# Side-chain swaps in a nanobody against an ATP-cone protein

The target is an ATP-cone domain-containing protein from the Microgenomates group.

Target sequence: MEIQVRKRDGNLEPWSYDKLVAAIGKAGIPVQEAEEIASSVQSWAQQSAVDGNIDSTQIRDKVIEALKSQFPSESRNFETYKKE

Starting nanobody, numbered sequentially rather than by an antibody scheme: DVQLVESGGGLVQPGGSLRLSCAASGFDRSNRLMGWFRQAPGKEREFIGAINWLFNFTYYADSEQGRFTISRDNSKNTLYLQMNSLRPEDTAVYYCAKRKVTSKKPIPTPEDLYWGQGTLVTVSS

Modelled complex:
Amino acid sequence: MEIQVRKRDGNLEPWSYDKLVAAIGKAGIPVQEAEEIASSVQSWAQQSAVDGNIDSTQIRDKVIEALKSQFPSESRNFETYKKE
Amino acid sequence: DVQLVESGGGLVQPGGSLRLSCAASGFDRSNRLMGWFRQAPGKEREFIGAINWLFNFTYYADSEQGRFTISRDNSKNTLYLQMNSLRPEDTAVYYCAKRKVTSKKPIPTPEDLYWGQGTLVTVSS
Repeated sequence: MEIQVRKRDGNLEPWSYDKLVAAIGKAGIPVQEAEEIASSVQSWAQQSAVDGNIDSTQIRDKVIEALKSQFPSESRNFETYKKE
Repeated sequence: DVQLVESGGGLVQPGGSLRLSCAASGFDRSNRLMGWFRQAPGKEREFIGAINWLFNFTYYADSEQGRFTISRDNSKNTLYLQMNSLRPEDTAVYYCAKRKVTSKKPIPTPEDLYWGQGTLVTVSS
């Protein structure tokens, strides 16, 4: 089932694995690890969506959680970068 | 090359607890997501929860009610499922699984996973 991302402004956009990989990579994460994080976050999102929707803030928080153990500096970069 | 062996199943009274183990061997650098499933008699295999071993990232099925906890032991390549407040409807064969490769597919199919042989948990008076 395809899920939708609810942005902070309330608009919906379709889930994009490639967009998530790119966002994680911008924080300084190597591509192979960014792909694995995005894959795991995608599987989590599929289980956590409500009526096919998941909030972009939930996605952000889950990525931060995934980064903290192995990539603490990049986790902080992701937090500040995402606010744009 | 990847082998998963579950253990720790058995007979337990309602309200009891069990800890299941999944010993993993073999090398697979492609994906670190592992999880637990169960299959009750006459039912389809049901997802319980997962952990990404590399990132210590965990999540559970929506139907899970906070009675089960997934954890790992880095030194022994072992995944655990701690089950508390067990009920007769928890009677099932419990399976450990590991994702084979990273991909864009949101939900892995059974063919995308390595599977253990299962361990039987019976919850009965």

All structures and binding effects here are model predictions, so experiments might show something different.

## Candidate 1: R99E and K104G

Here's the deal with R99E plus K104G: predicted binding is far worse than for the starting design, our reference until something beats it. In the binder's CDR3 loop, R99 hydrogen-bonds to target S39, while K104 rests against target Y17, forms a salt bridge with D18 and makes a backbone hydrogen bond to Q42.

After the swaps, the model cannot place the binder confidently. Glycine removes the side chain that reaches Y17 and D18, and glutamate brings negative charge toward an acidic surface. Either could be responsible, and neither is kept.

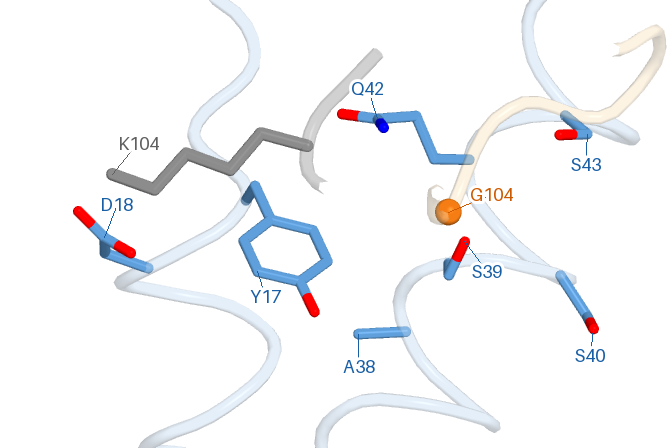
K104G laid onto the reference pose near target Y17, D18 and Q42, with the old side chain gray, the new one orange and target residues blue. Throughout, dashed lines are the polar contacts of just the one model drawn; only those that persist from model to model count as bonds in the text.

## Candidate 2: R29Y and Y59E

Set R29Y with Y59E against the reference, and the variant is predicted to bind far more weakly. Binder R29, in CDR1, has no lasting contact, but Y59, in CDR2, lies against helical target residues S43, W44 and Q47. No reliable pose emerges for the variant. Trading that aromatic ring for a charged carboxylate is the likelier cause, though the pair is tested, and dropped, together.

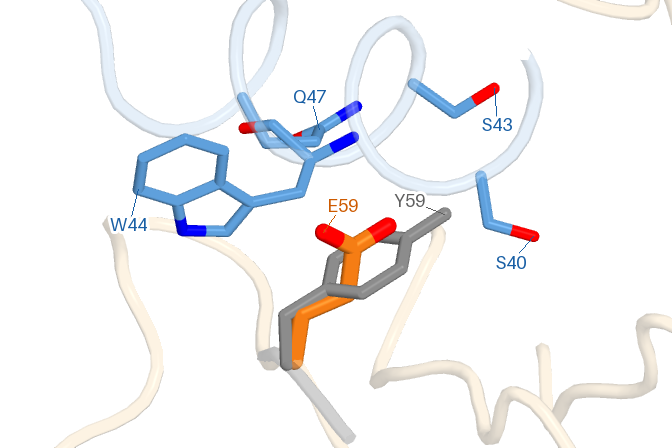
Y59E overlaid on the reference pose beside target S43, W44 and Q47.

## Candidate 3: N31L and F57H

N31L and F57H in the binder greatly weaken modelled binding, so the reference stays. Binder N31, in CDR1, only grazes target E36, whereas F57, in CDR2, nestles among target S40, V41, W44 and K62. Histidine is more polar than phenylalanine and may suit this partly greasy patch poorly. Without a trustworthy pose for the variant, that remains an inference.

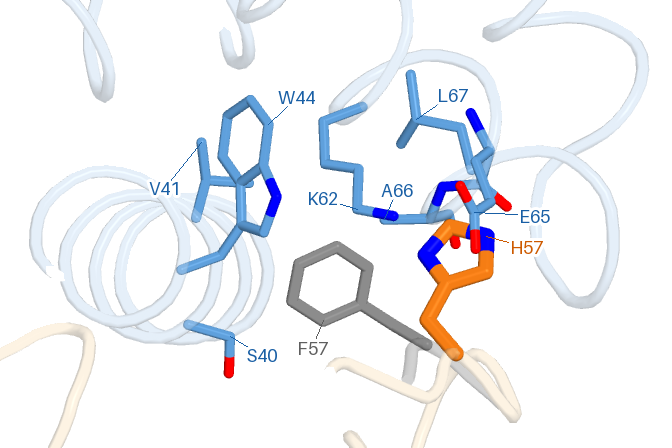
F57H overlaid on the reference pose among target S40, V41, W44 and K62.

## Candidate 4: L33F and F57Y

For the binder, L33F with F57Y makes predicted binding far worse, and both are discarded. Binder L33, in CDR1, lightly brushes target E36 and S40. Phenylalanine adds bulk there, while tyrosine adds a hydroxyl to the ring beside target V41 and W44. Crowding at either site could explain why no convincing complex forms.

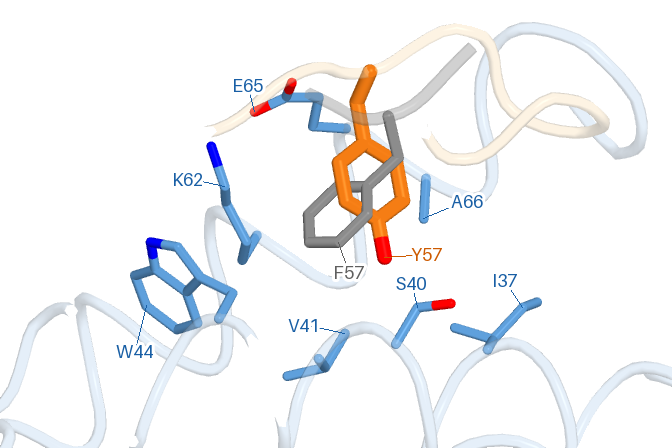
F57Y overlaid on the reference pose near target V41, W44, K62 and A66.

## Candidate 5: N31S

Our model suggests that N31S hinders recognition of the target. Where asparagine only skims target E36, serine hydrogen-bonds to it, and binder T102 gains a hydrogen bond to E36 too. These contacts do not explain the loss, a reminder that extra hydrogen bonds need not improve a design. N31 stays.

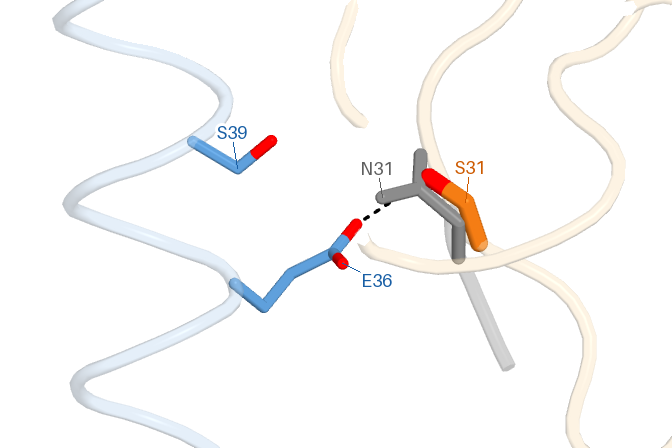
N31S beside target E36 and S39.

## Candidate 6: L33I and K105T

The story with L33I plus K105T is that computed binding is far worse. Both original binder residues are marginal contacts, L33 near target E36 and S40, and K105, in CDR3, near target Q42 and S43. Such light contacts hardly explain why the variant lacks a dependable pose. Both replacements branch close to the backbone and might alter loop shape. Neither is kept.

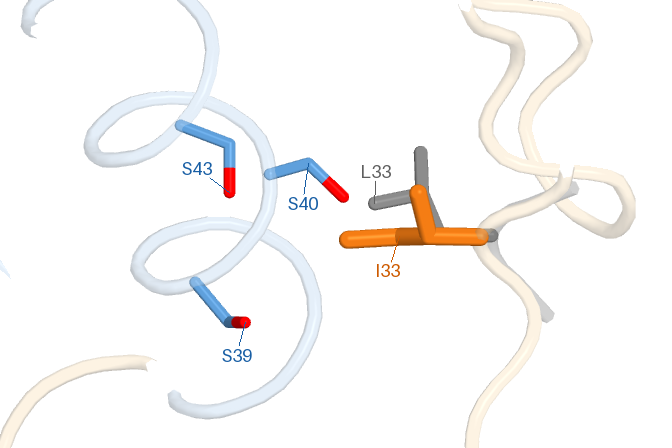
L33I near target S39, S40 and S43.

## Candidate 7: L33D and L54R

Compared with the reference, the L33D and L54R variant is predicted to bind tighter, and it becomes the new reference. Binder D33 hydrogen-bonds to target S40, which leucine only brushes. In CDR2, L54 leans on target Q70; R54 instead makes a backbone hydrogen bond to Q70, lies along target E33 and forms salt bridges with E33 and E36.

Both swaps make chemical sense, pairing an acceptor with a hydroxyl and a positive charge with glutamates, so neither gets sole credit. Together they apparently outweigh the loss of hydrogen bonds from binder R32 and R99 to target E36 and S39, respectively, and of binder Y59's contact with target Q47.

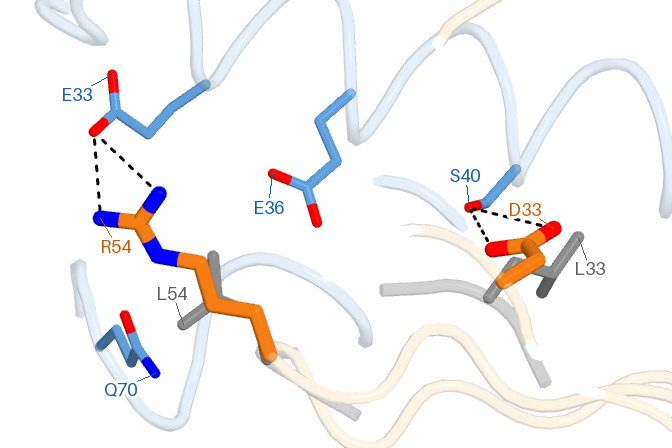
L54R and L33D with target E33, E36, S40 and Q70.

## Candidate 8: T102R

T102R in the binder weakens predicted binding and is dropped. In this reference, T102 in CDR3 sits loosely by target Y17, E35, E36 and S39. Arginine might seem suited to those glutamates, but it merely grazes target Q32. Binder R99 also loses a hydrogen bond to target S43, and binder P106 its contact with target Q46, suggesting that the long side chain disturbs the loop.

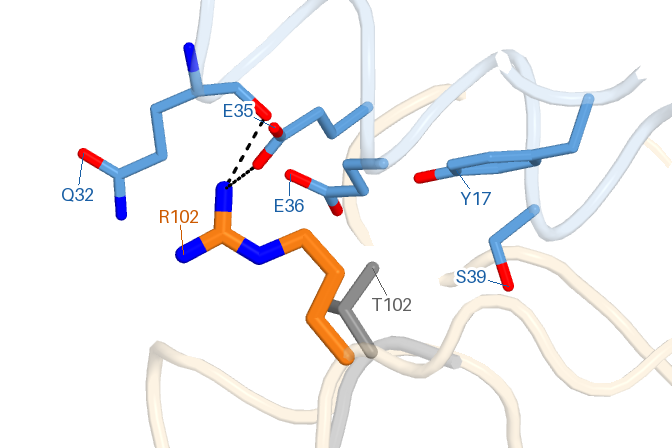
T102R near target Y17, Q32, E35 and E36.

## Candidate 9: R54K and F57I

For the binder, R54K with F57I makes modelled binding better, and this becomes the reference. Binder K54 keeps the salt bridges to target E33 and E36 and the backbone hydrogen bond to Q70, while its packing moves from E33 to Q70. Binder I57 still meets target S40 but trades V41, W44 and K62 for A66. A ring is evidently unnecessary at 57, although we cannot tell which swap brings the gain.

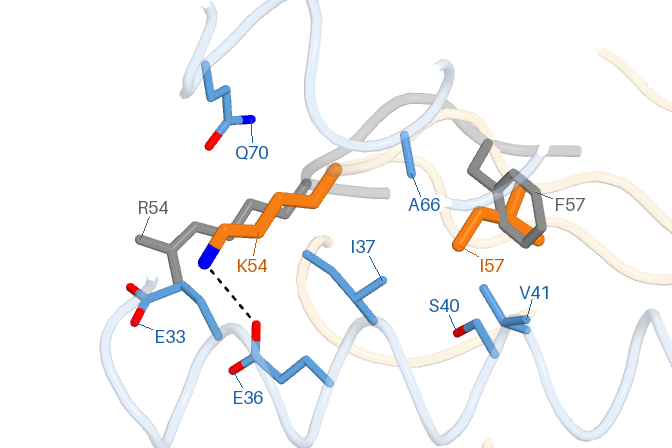
F57I and R54K with target E33, E36, S40, A66 and Q70.

## Candidate 10: D33L and K105Q

Our model suggests that D33L with K105Q severely hinders recognition, so the reference holds. Leucine cannot make binder D33's hydrogen bond to target S40, and glutamine removes binder K105's charge at the fringe of target Q42 and S43. The binder's placement becomes uncertain. The lost bond is a plausible cause, but K105 also changes in candidate 6 and may matter more than its contacts imply.

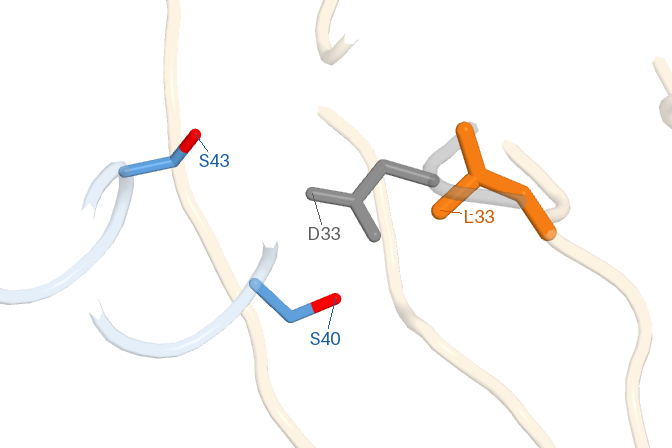
D33L beside target S40 and S43.

## Candidate 11: F55W

Here's the deal with F55W: it is predicted to bind better, and it is carried forward. Binder F55, in CDR2, touches target E33, I37 and A66. Tryptophan keeps these, extends to E36, Q70 and the loop residue F71, and hydrogen-bonds to E36. Its larger ring system, with an NH donor, probably suits this mix of greasy and acidic residues.

Elsewhere, binder N31 now presses against target E36 and hydrogen-bonds to it. Binder N52 loses its hydrogen bond to target S40, and binder K54 its packing against target Q70. Because the swap comes alone, it earns the credit for the net gain.

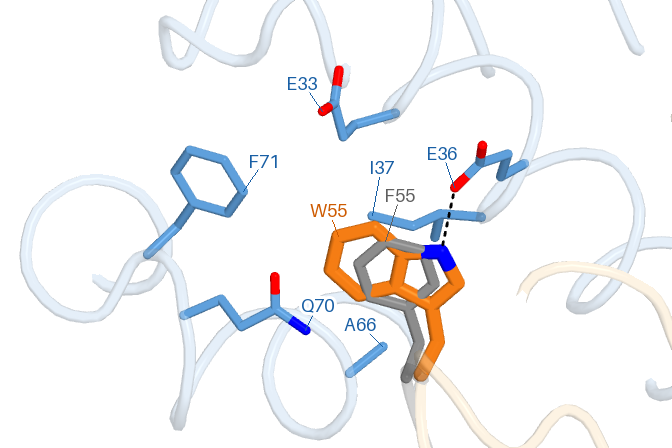
F55W among target E33, E36, I37, A66, Q70 and F71.

## Candidate 12: W55F and T102R

Against the updated reference, W55F with T102R is expected to bind far more weakly, and both are rejected. Binder F55 lacks tryptophan's contact with target Q70 and hydrogen bond to E36, while binder R102 exchanges threonine's packing on target E35 for a salt bridge with E36.

The binder shifts, gaining contacts through N52 and K54 but losing D33's hold on target S40 and N31's packing against target E36. Candidates 8 and 11 suggest that both swaps contribute to the decline.

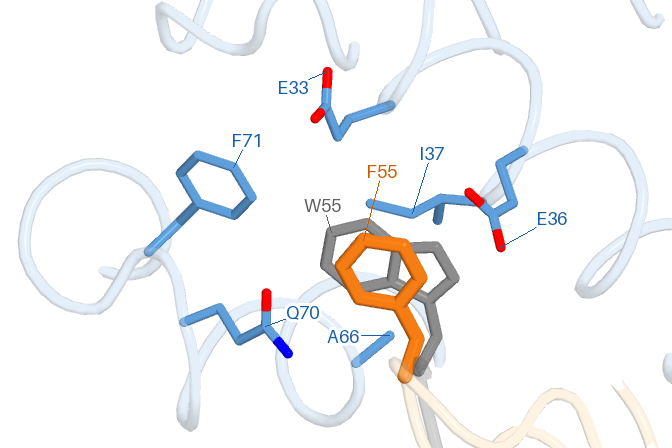
W55F near target E36, I37, Q70 and F71.

## Candidate 13: I57L and Y59F

I57L and Y59F in the binder sharply weaken computed binding, leaving the reference unchanged. Binder L57 retains target S40 and A66 and adds K62. Binder F59 retains target S43 and W44 but loses Q47. The tyrosine hydroxyl may therefore matter, though these modest contact changes do not fully explain so large a drop.

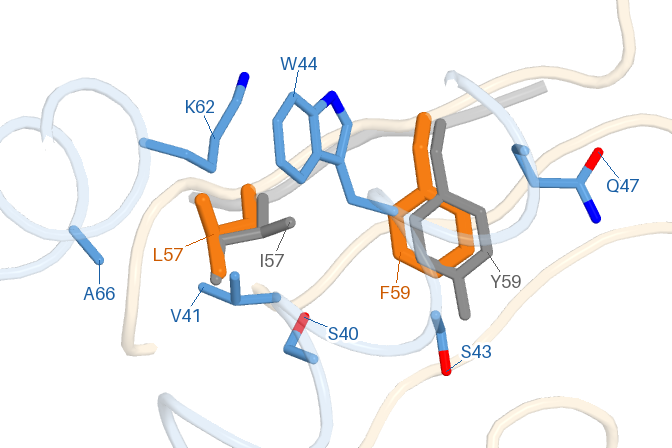
I57L and Y59F with target S40, W44, Q47, K62 and A66.

## Candidate 14: Y59G

For the binder, Y59G makes predicted binding far worse. Glycine removes the whole side chain that covers target S43, W44 and Q47, and the model finds no convincing arrangement. This swap isolates the importance of Y59, which stays. Lost packing is the likely reason, perhaps compounded by a more flexible backbone.

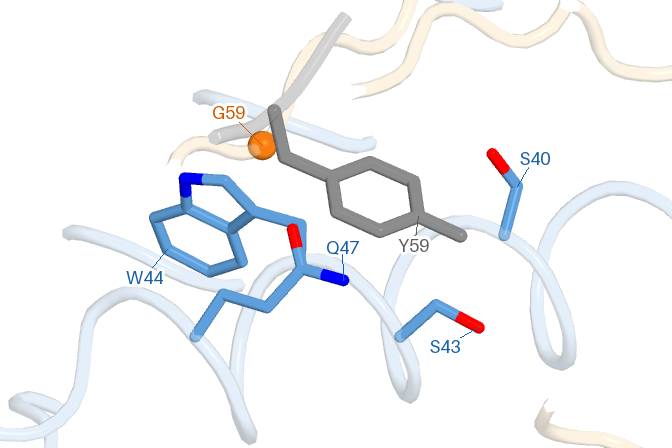
Y59G beside target S43, W44 and Q47.

## Candidate 15: Y59I and I107S

Our model suggests that Y59I with I107S strongly hinders recognition, and neither is kept. Binder I59 reaches target W44 and Q47 but misses S43. In CDR3, the small, polar S107 gives up isoleucine's contact with target Q46.

The binder moves: I57 picks up target W44 and K62, but D33 lets go of target S40 and N31 no longer rests against target E36. Weaker packing at either swapped position may allow this slide.

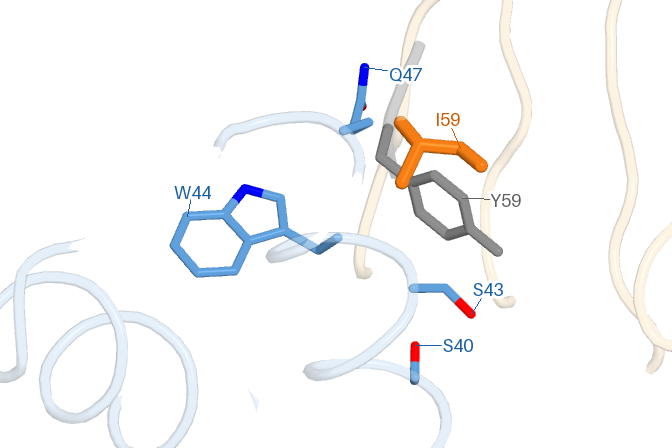
Y59I near target S40, S43, W44 and Q47.

## Candidate 16: N52Y and W55Q

The story with N52Y plus W55Q is that predicted binding is far worse, so the reference stands. Binder N52, in CDR2, fits against target S40, where tyrosine may be too bulky. Glutamine at 55 can hydrogen-bond but lacks tryptophan's broad face for target I37, A66 and F71. Either change could account for the absence of a reliable pose.

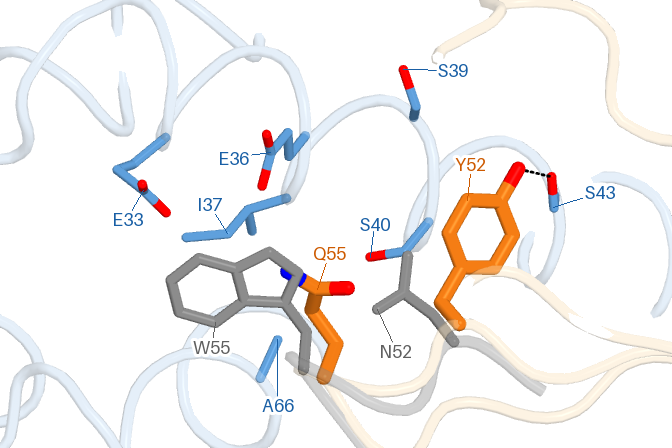
W55Q and N52Y with target E36, I37, S40 and A66.

## The resulting design and what the target wants

The best design is candidate 11, which carries L33D, L54K, F55W and F57I and is predicted to bind far better than the start, with a confidently modelled interface.

Final sequence: DVQLVESGGGLVQPGGSLRLSCAASGFDRSNRDMGWFRQAPGKEREFIGAINWKWNITYYADSEQGRFTISRDNSKNTLYLQMNSLRPEDTAVYYCAKRKVTSKKPIPTPEDLYWGQGTLVTVSS

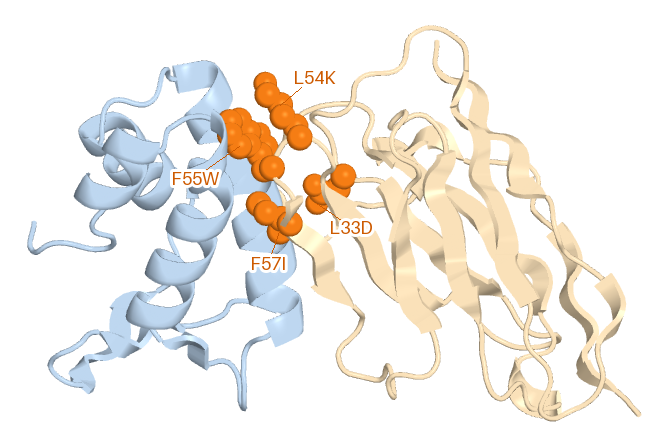
The whole final complex, with the target pale blue, the binder pale orange and side chains that differ from the start as orange spheres.

On this largely helical surface, the predictions favor a binder whose CDR2 combines packing with well-placed polar groups. The clearest evidence supports tryptophan at 55, spanning target I37, A66 and F71 while bonding to E36, and tyrosine at 59, covering target S43, W44 and Q47. Paired swaps also support a positive side chain at 54 near target E36, isoleucine at 57 against target S40 and A66, and, in CDR1, aspartate at 33 bonding to target S40.

The predictions also favor keeping binder N31, N52 and the original CDR3, where K104 lies against target Y17, P106 and I107 meet target Q46, and backbone hydrogen bonds reach target S39, Q42 and S43. They disfavor shrinking the side chains at 55 or 59, placing arginine at 102 and, less certainly, putting polar rings at 57 or removing CDR3's positive charges. A new hydrogen bond or salt bridge is not enough by itself; its predicted value depends on how the rest of the interface responds.